# Nanobody mutations against the flagellar secretion chaperone FliS

Target, bacterial FliS: MVKTVYNYLENQVKNADPLDLVIMLYGKAIACLKISKNTIEAGLNTPEDVKKKAENLSKATEIIAYLQGSLNFEKGGEIAKNLNEVYQTLLNELLVANSRNDVQKIADSIEVLEKLKKTWEELKCQDQT

Starting nanobody, numbered sequentially along the chain: QVQLVESGGGLVQAGGSLTLSCVASGRTSSIDSMGWFRQAPGKEREFVAAIILLIGATNYADSVKGRFTISRDDAKNTVYLQMNSLKPEETAVYYCAAAETAGNLERAETYNYWGQGTQVTVSS

A model of the two together, with the target as the first chain:
């Protein structure tokens, strides 16, 4: 199970533990989405608020697009296909969320990313025994 | 909480095939993984297969690799076990189980919820 997960990352992180990189990237994307969500909930009262919301949503989508582009379908098989669909759904939802300031779509995306991050963390701990 | 209902058990000739289903209901949003275990009379419950629902990653006991396939239908909250080339020693009660974690899925104590089981009998 864990070896198949490592295969899908091979193209991007050959000199580092790819699972540590993926966990860090999820953490960064989640943090950015939380900032955007909180900024919208505070009311977007200034031009600086609108800029902060947009920049953090853009950062999160760039991270997700990077993860999607790093998938190795030849070695990753069904896991890579499933992740590609999850990432594409997240990208589509976050595009709409940015244009409409839709906090629920941001919250839903955070939940999915938190589940993914938890999954990788649990697999990493299993692999180290 | 979460309820698991198995179906599809029955009598099958050695070498035959059978598909088990497990439908999850209740507060299923907390479930990260599902698996199948089996228990023959007088024996310990043993791991058969597991799947991590979000990513579709699967794991199998060595004794069933290549013959059994676990799969899911997210729309129906259902997990399947396709069992091919069945052997008489695979006669057992098969249990569906669900876990709130993705790790250590071969261990029965990892699973938070269990079904009531379905009998599979493989005749020689």
């Amino acid at each position: 199970m864990v070896k198949t997960v490592y295969n899908y990352l091979e193209n991007q992180v050959k000199n580092a533990d790819p699972l540590d990189l993926v966990i860090m990237l999820y953490g960064k994307a989640i943090a950015c989405l939380k900032i955007s969500k909180n900024t919208i909930e505070a009311g977007l009262n200034t031009p600086e608020d609108v800029k902060k919301k947009a920049e953090n949503l853009s950062k999160a989508t760039e991270i997700i697009a990077y993860l999607q582009g790093s998938l190795n379908f030849e070695k990753g098989g069904e896991i890579a296909k499933n992740l590609n669909e999850v990432y594409q759904t997240l990208l589509n939802e976050l595009l709409v969320a940015n244009s409409r300031n839709d906090v629920q779509k941001i919250a839903d995306s955070i939940e999915v990313l938190e589940k993914l991050k938890k999954t990788w963390e649990e697999l990493k701990c299993q692999d180290q025994t | 909480q979460v309820q698991l209902v198995e179906s599809g058990g029955g009598l099958v000739q050695a070498g035959g095939s059978l598909t088990l289903s497990c439908v999850a209901s209740g507060r299923t949003s907390s479930i990260d993984s599902m698996g199948w275990f089996r228990q023959a009379p007088g024996k310990e419950r043993e791991f058969v297969a597991a799947i991590i629902l979000l990513i579709g990653a699967t794991n199998y006991a060595d004794s069933v690799k290549g013959r059994f396939t676990i799969s899911r239908d997210d729309a129906k909250n259902t997990v399947y076990l396709q069992m091919n080339s069945l052997k008489p020693e695979e006669t057992a009660v098969y249990y569906c189980a669900a876990a709130e974690t993705a790790g250590n899925l071969e261990r029965a104590e990892t699973y938070n919820y269990w079904g009531q089981g379905t009998q599979v009998t493989v005749s020689s």

All structures and changes in binding described here were predicted, not measured.

## Trial 1: A102Y

A102Y gave a large predicted loss against the starting design, the first running best. In the binder's CDR3, Ala102 had rested against target Thr119 and hydrogen-bonded through its backbone to target Glu122. The variant could not be placed reliably. With the backbone so close to a target helix, there was probably little room for a tyrosine ring.

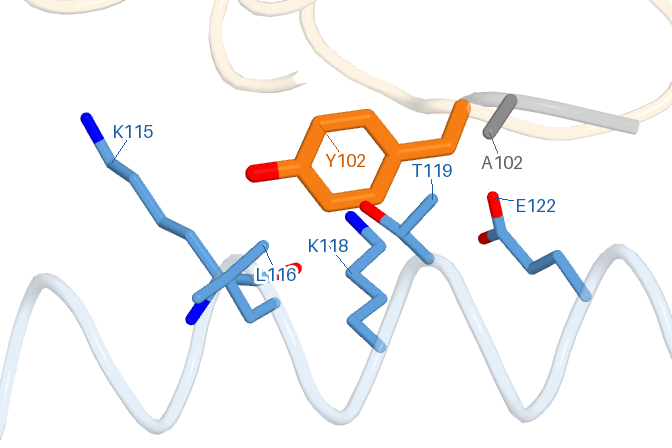
A102Y near target Lys115, Thr119 and Glu122, with the old side chain gray, the new one orange and target residues blue. These views use one predicted model apiece and draw its polar contacts as dashes; the description keeps to bonds found in a majority of the models.

## Trial 2: A57Y

With A57Y, the nanobody was predicted to bind more weakly. The methyl group of Ala57, in CDR2, had lain against target Met1 and Ile79. Tyrosine may have been too bulky for this nonpolar spot, though its contacts could not be modelled with confidence.

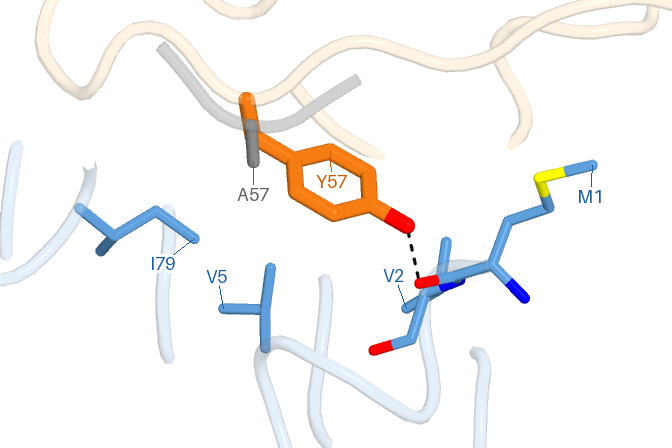
A57Y with target Met1, Val2, Val5 and Ile79.

## Trial 3: A102H

A102H was predicted to bind far more weakly, and no dependable model of the complex emerged. Histidine is smaller than tyrosine but still puts a ring where alanine had fitted against target Thr119, which again suggested a shortage of space.

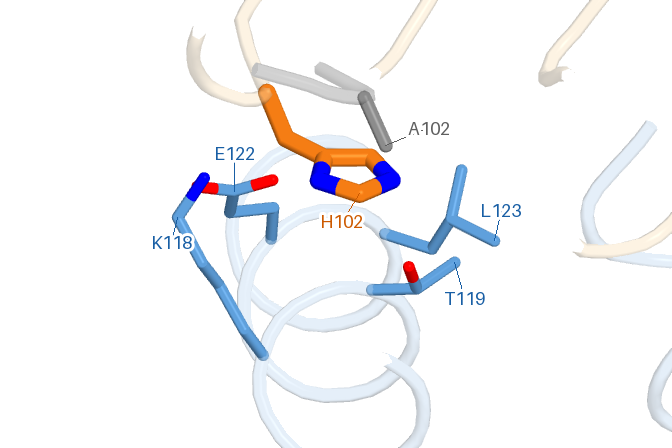
A102H laid onto the earlier design's pose, with target Lys118, Thr119, Glu122 and Leu123.

## Trial 4: T101K

T101K brought a large predicted loss. Thr101 in CDR3 had hydrogen-bonded to target Glu122, and the variant's binding geometry was uncertain. Lysine could in principle pair with that glutamate, but it may have been too long to replace a short hydrogen bond, or been repelled by nearby target Lys118.

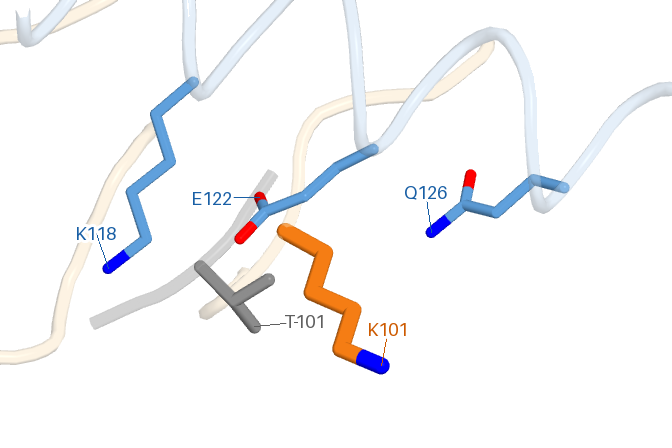
T101K with target Lys118, Glu122 and Gln126.

## Trial 5: I55L

I55L left predicted binding about the same, and Ile55 was retained. Leucine kept this CDR2 position's backbone hydrogen bond to target Asn82 and its nonpolar contacts with target Leu83 and Trp120. It also reached target Thr119, while binder Ala57 lost contact with target Met1. The patch appeared to accept either branched aliphatic shape.

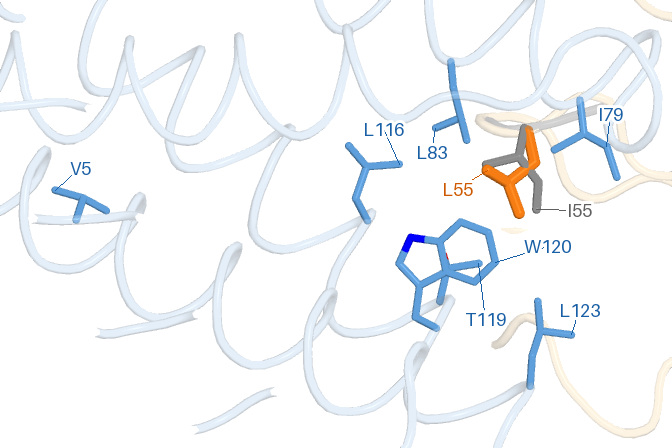
I55L among target Leu83, Leu116, Thr119 and Trp120.

## Trial 6: S29I/A57Y/E100Q

S29I/A57Y/E100Q was predicted to bind more weakly. Ser29 in CDR1 and Glu100 in CDR3 had made backbone hydrogen bonds to target Lys115 and Lys118, respectively; the new contacts were unresolved. A57Y had caused a predicted loss by itself and could have sufficed here, so little could be learned about the other two mutations.

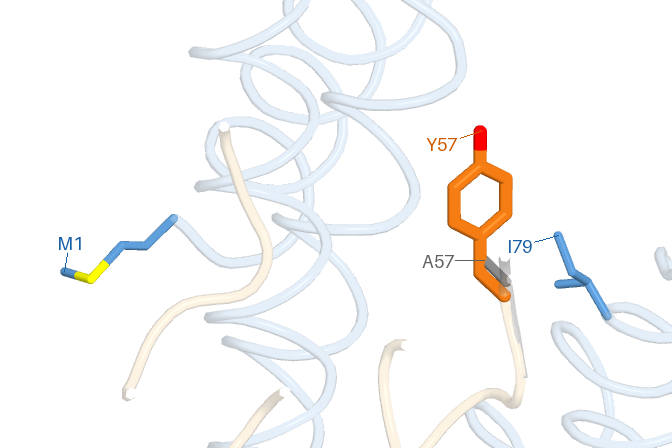
A57Y with target Met1 and Ile79.

## Trial 7: S29T/I52S/T58L

A large predicted loss followed S29T/I52S/T58L, with no trustworthy placement on FliS. Besides Ser29's backbone bond to target Lys115, the mutations involved two CDR2 residues: Ile52, which had nestled against target Met1 and Leu123, and Thr58, which only grazed Met1. Serine would remove much of the nonpolar surface at binder position 52, a plausible cause that was not tested alone.

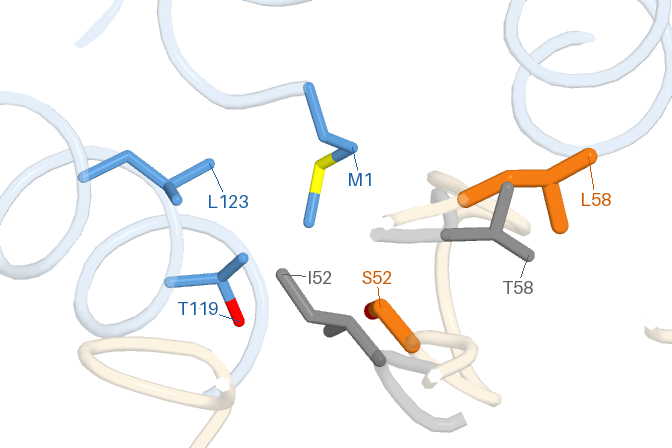
I52S and T58L with target Met1, Thr119 and Leu123.

## Trial 8: G56K

G56K was predicted to bind more tightly and became the running best. Gly56 in CDR2 had made only glancing contact with target Asn82, whereas lysine lay against it. Binder Ala57 lost its contact with target Met1. No new salt bridge appeared, so the gain may have come from lysine's long side chain covering more of the target helix.

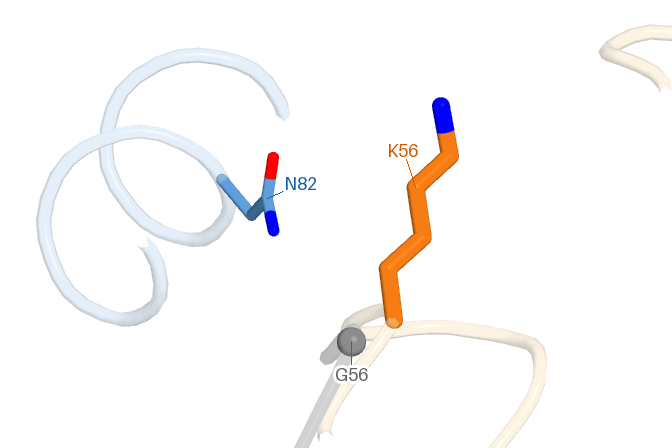
G56K beside target Asn82.

## Trial 9: N59R/E100Y/T101V

Against the new running best, N59R/E100Y/T101V was predicted to bind far more weakly. Asn59 in CDR2 had contacted target Met1, while Glu100 and Thr101 had hydrogen-bonded to target Lys118 and Glu122. The variant could not be positioned reliably. Valine resembles threonine without its hydroxyl, so the Glu122 bond may have been lost, but the two larger side chains could also have interfered.

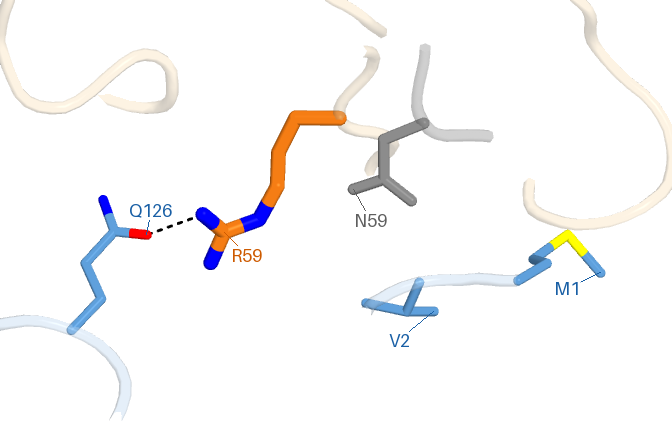
N59R with target Met1, Val2 and Gln126.

## Trial 10: D32Y/L54F/A102I

D32Y/L54F/A102I produced a large predicted loss and an uncertain complex. Asp32 in CDR1 had formed a salt bridge with target Lys118, and Leu54 in CDR2 had leaned on target Lys115 and Leu116. The combination removed that charge pair, made position 54 aromatic and again enlarged Ala102 beside target Thr119. Any of these could have contributed.

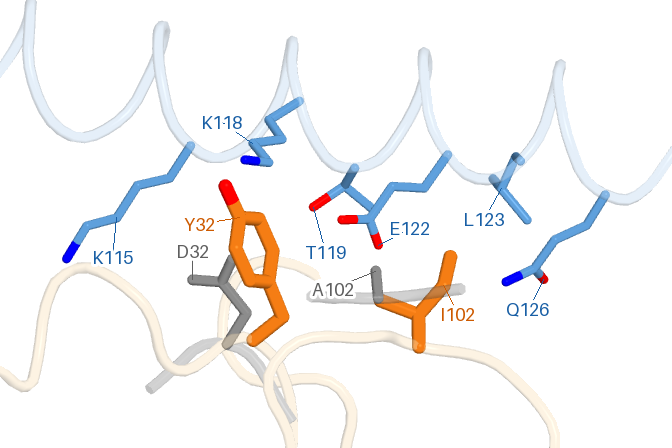
A102I and D32Y with target Lys115, Lys118, Thr119 and Glu122.

## Trial 11: D32T/A57K/N104E

D32T/A57K/N104E weakened predicted binding. Thr32 gave up the salt bridge to target Lys118 and only brushed target Thr119. Lys57 reached target Ile79, where Ala57 in the running best had only skimmed target Val5. In CDR3, Glu104 kept Asn104's backbone hydrogen bond to target Gln126 but not its packing against that residue.

Binder Thr101 also lost its hydrogen bond to target Glu122, although the two stayed in contact. The lost interactions seemed to outweigh the added contact, but no single mutation could be blamed.

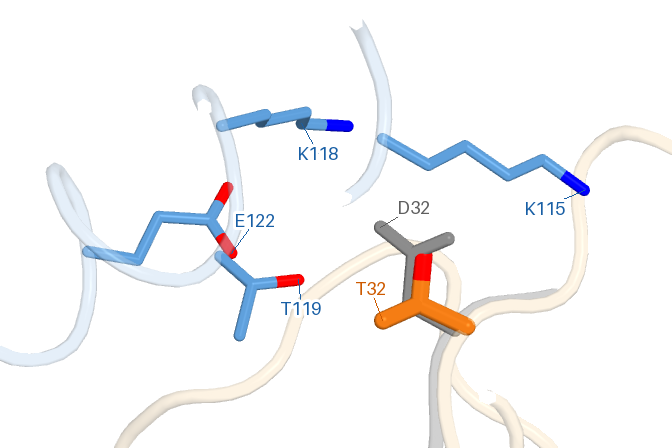
D32T with target Lys115, Lys118, Thr119 and Glu122.

## Trial 12: L54F/A57M/T58I

The CDR2 combination L54F/A57M/T58I was predicted to bind much more weakly. Leu54 had fitted against target Lys115 and Leu116, while Ala57 and Thr58 had only marginal contacts with target Val5 and Met1. No reliable arrangement was found for the variant. Three larger hydrophobic residues may have crowded the loop; L54F had now appeared in two large predicted losses, but never alone.

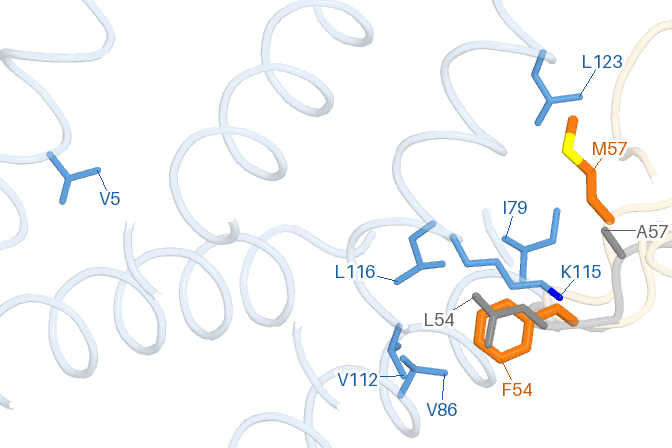
L54F and A57M with target Val5, Ile79, Lys115 and Leu116.

## Trial 13: L54E

L54E caused a large predicted loss, and its contacts could not be established. Although target Lys115 offered a positive charge nearby, leucine had probably been using that lysine's hydrocarbon stem, together with target Leu116, as a nonpolar surface. Burying a carboxylate there would be costly.

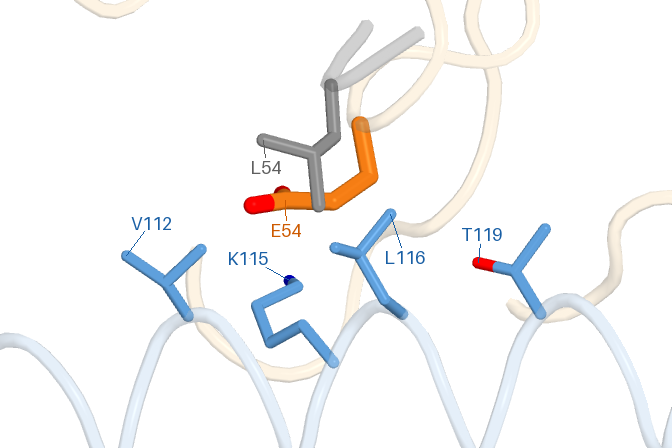
L54E with target Val112, Lys115, Leu116 and Thr119.

## Trial 14: D32R

Predicted binding was far weaker with D32R, and the variant's position on FliS was uncertain. Asp32 had sat close to the like-charged target Glu122, which arginine might have complemented. However, reversing the charge removed the partner for target Lys118 and put a bulky cation near it and target Lys115. The salt bridge apparently mattered more than relief of the repulsion.

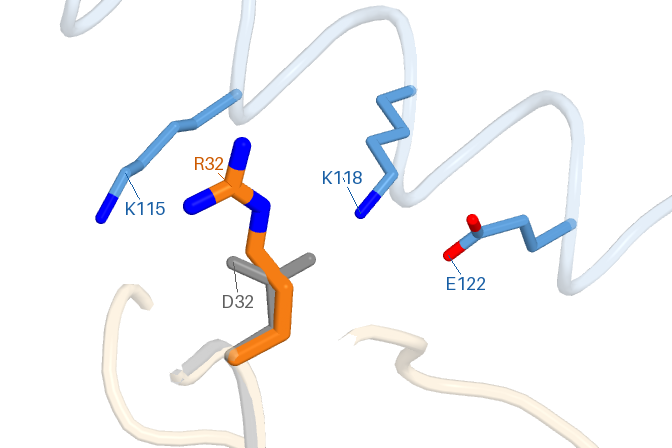
D32R laid onto the earlier design's pose, with target Lys115, Lys118 and Glu122.

## Trial 15: N104F

N104F gave a predicted gain and joined G56K in the running best. Like asparagine, phenylalanine lay against target Gln126 and hydrogen-bonded to it through the backbone. The unchanged contacts did not explain the gain, although a flat ring might cover the glutamine more fully.

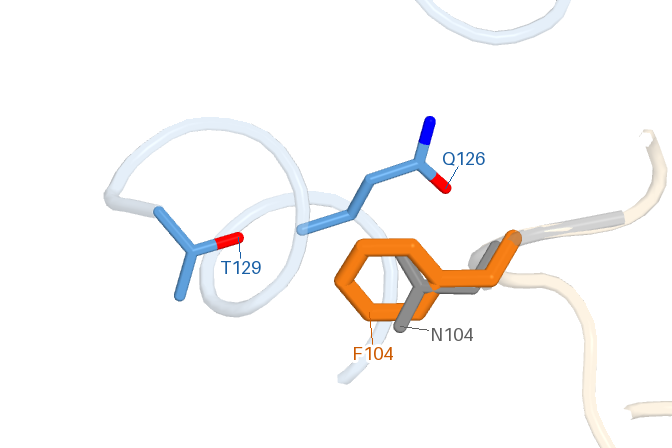
N104F with target Gln126 and Thr129.

## Trial 16: T58S

T58S made no appreciable difference to predicted binding and was not carried forward. In this background, neither threonine nor serine at this CDR2 position touched the target consistently, so removing a methyl group probably had little to disturb.

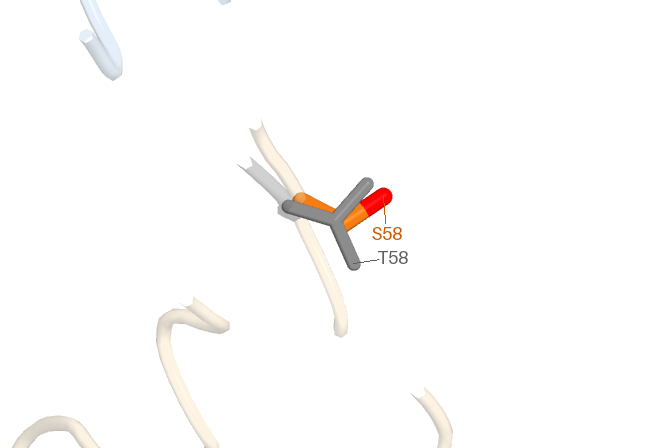
T58S, with no target residue close enough to be drawn.

## Trial 17: S29K/L54I/E100S

S29K/L54I/E100S was predicted to bind more tightly and became the running best. Lys29 and Ser100 preserved the backbone hydrogen bonds to target Lys115 and Lys118, and Ile54 met target Lys115 and Leu116 as leucine had. Backbone bonds can survive a change of side chain, and isoleucine kept position 54 aliphatic. That could account for the tolerance, but the contacts did not explain the gain or show which mutation supplied it.

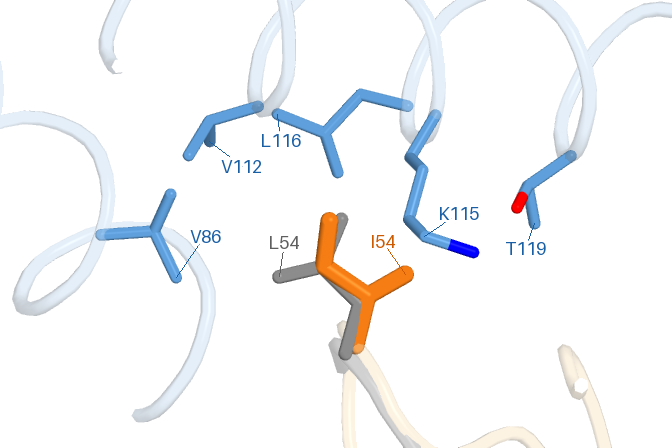
L54I with target Val86, Val112, Lys115, Leu116 and Thr119.

## The final design

The best design overall carried S29K/L54I/G56K/E100S/N104F. It was predicted to bind far more tightly than the starting nanobody, with a confidently modelled interface.

Final nanobody: QVQLVESGGGLVQAGGSLTLSCVASGRTKSIDSMGWFRQAPGKEREFVAAIILIIKATNYADSVKGRFTISRDDAKNTVYLQMNSLKPEETAVYYCAAASTAGFLERAETYNYWGQGTQVTVSS

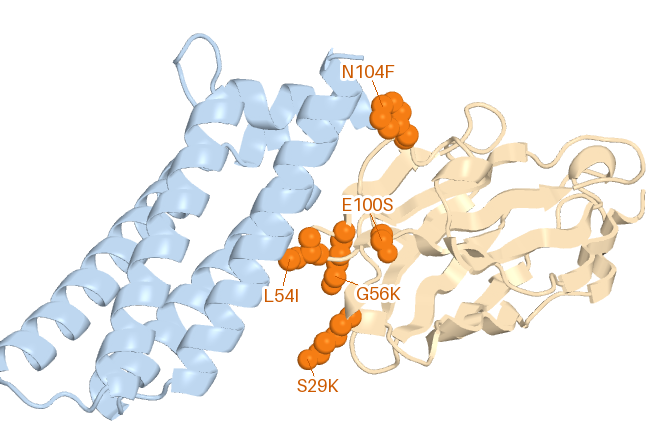
The final complex, with FliS pale blue, the nanobody pale orange and the side chains that differ from the start as orange spheres.

## What the predictions favor against FliS

The modelled interface centred on the target's helical stretch from Lys115 to Gln126. Here the predictions favored keeping an acidic residue at binder position 32, which in the final design bridged both target Lys115 and Lys118. They also favored a short hydrogen-bonding side chain at binder Thr101, facing target Glu122, and a very small one at binder Ala102, against target Thr119 and Leu123.

The nonpolar contacts suited aliphatic side chains: binder Ile52 against target Leu123, isoleucine or leucine at binder position 54 against target Lys115 and Leu116, and either one at binder position 55 against target Leu83 and Trp120. Added bulk gave predicted gains at binder Lys56, beside target Asn82, and binder Phe104, beside target Gln126. Binder positions 29 and 100 bonded through their backbones and allowed some variation.

The predictions disfavored rings at binder position 102, tyrosine at 57, and charges that merely looked complementary to a nearby target residue: arginine at binder position 32, glutamate at 54 and lysine at 101.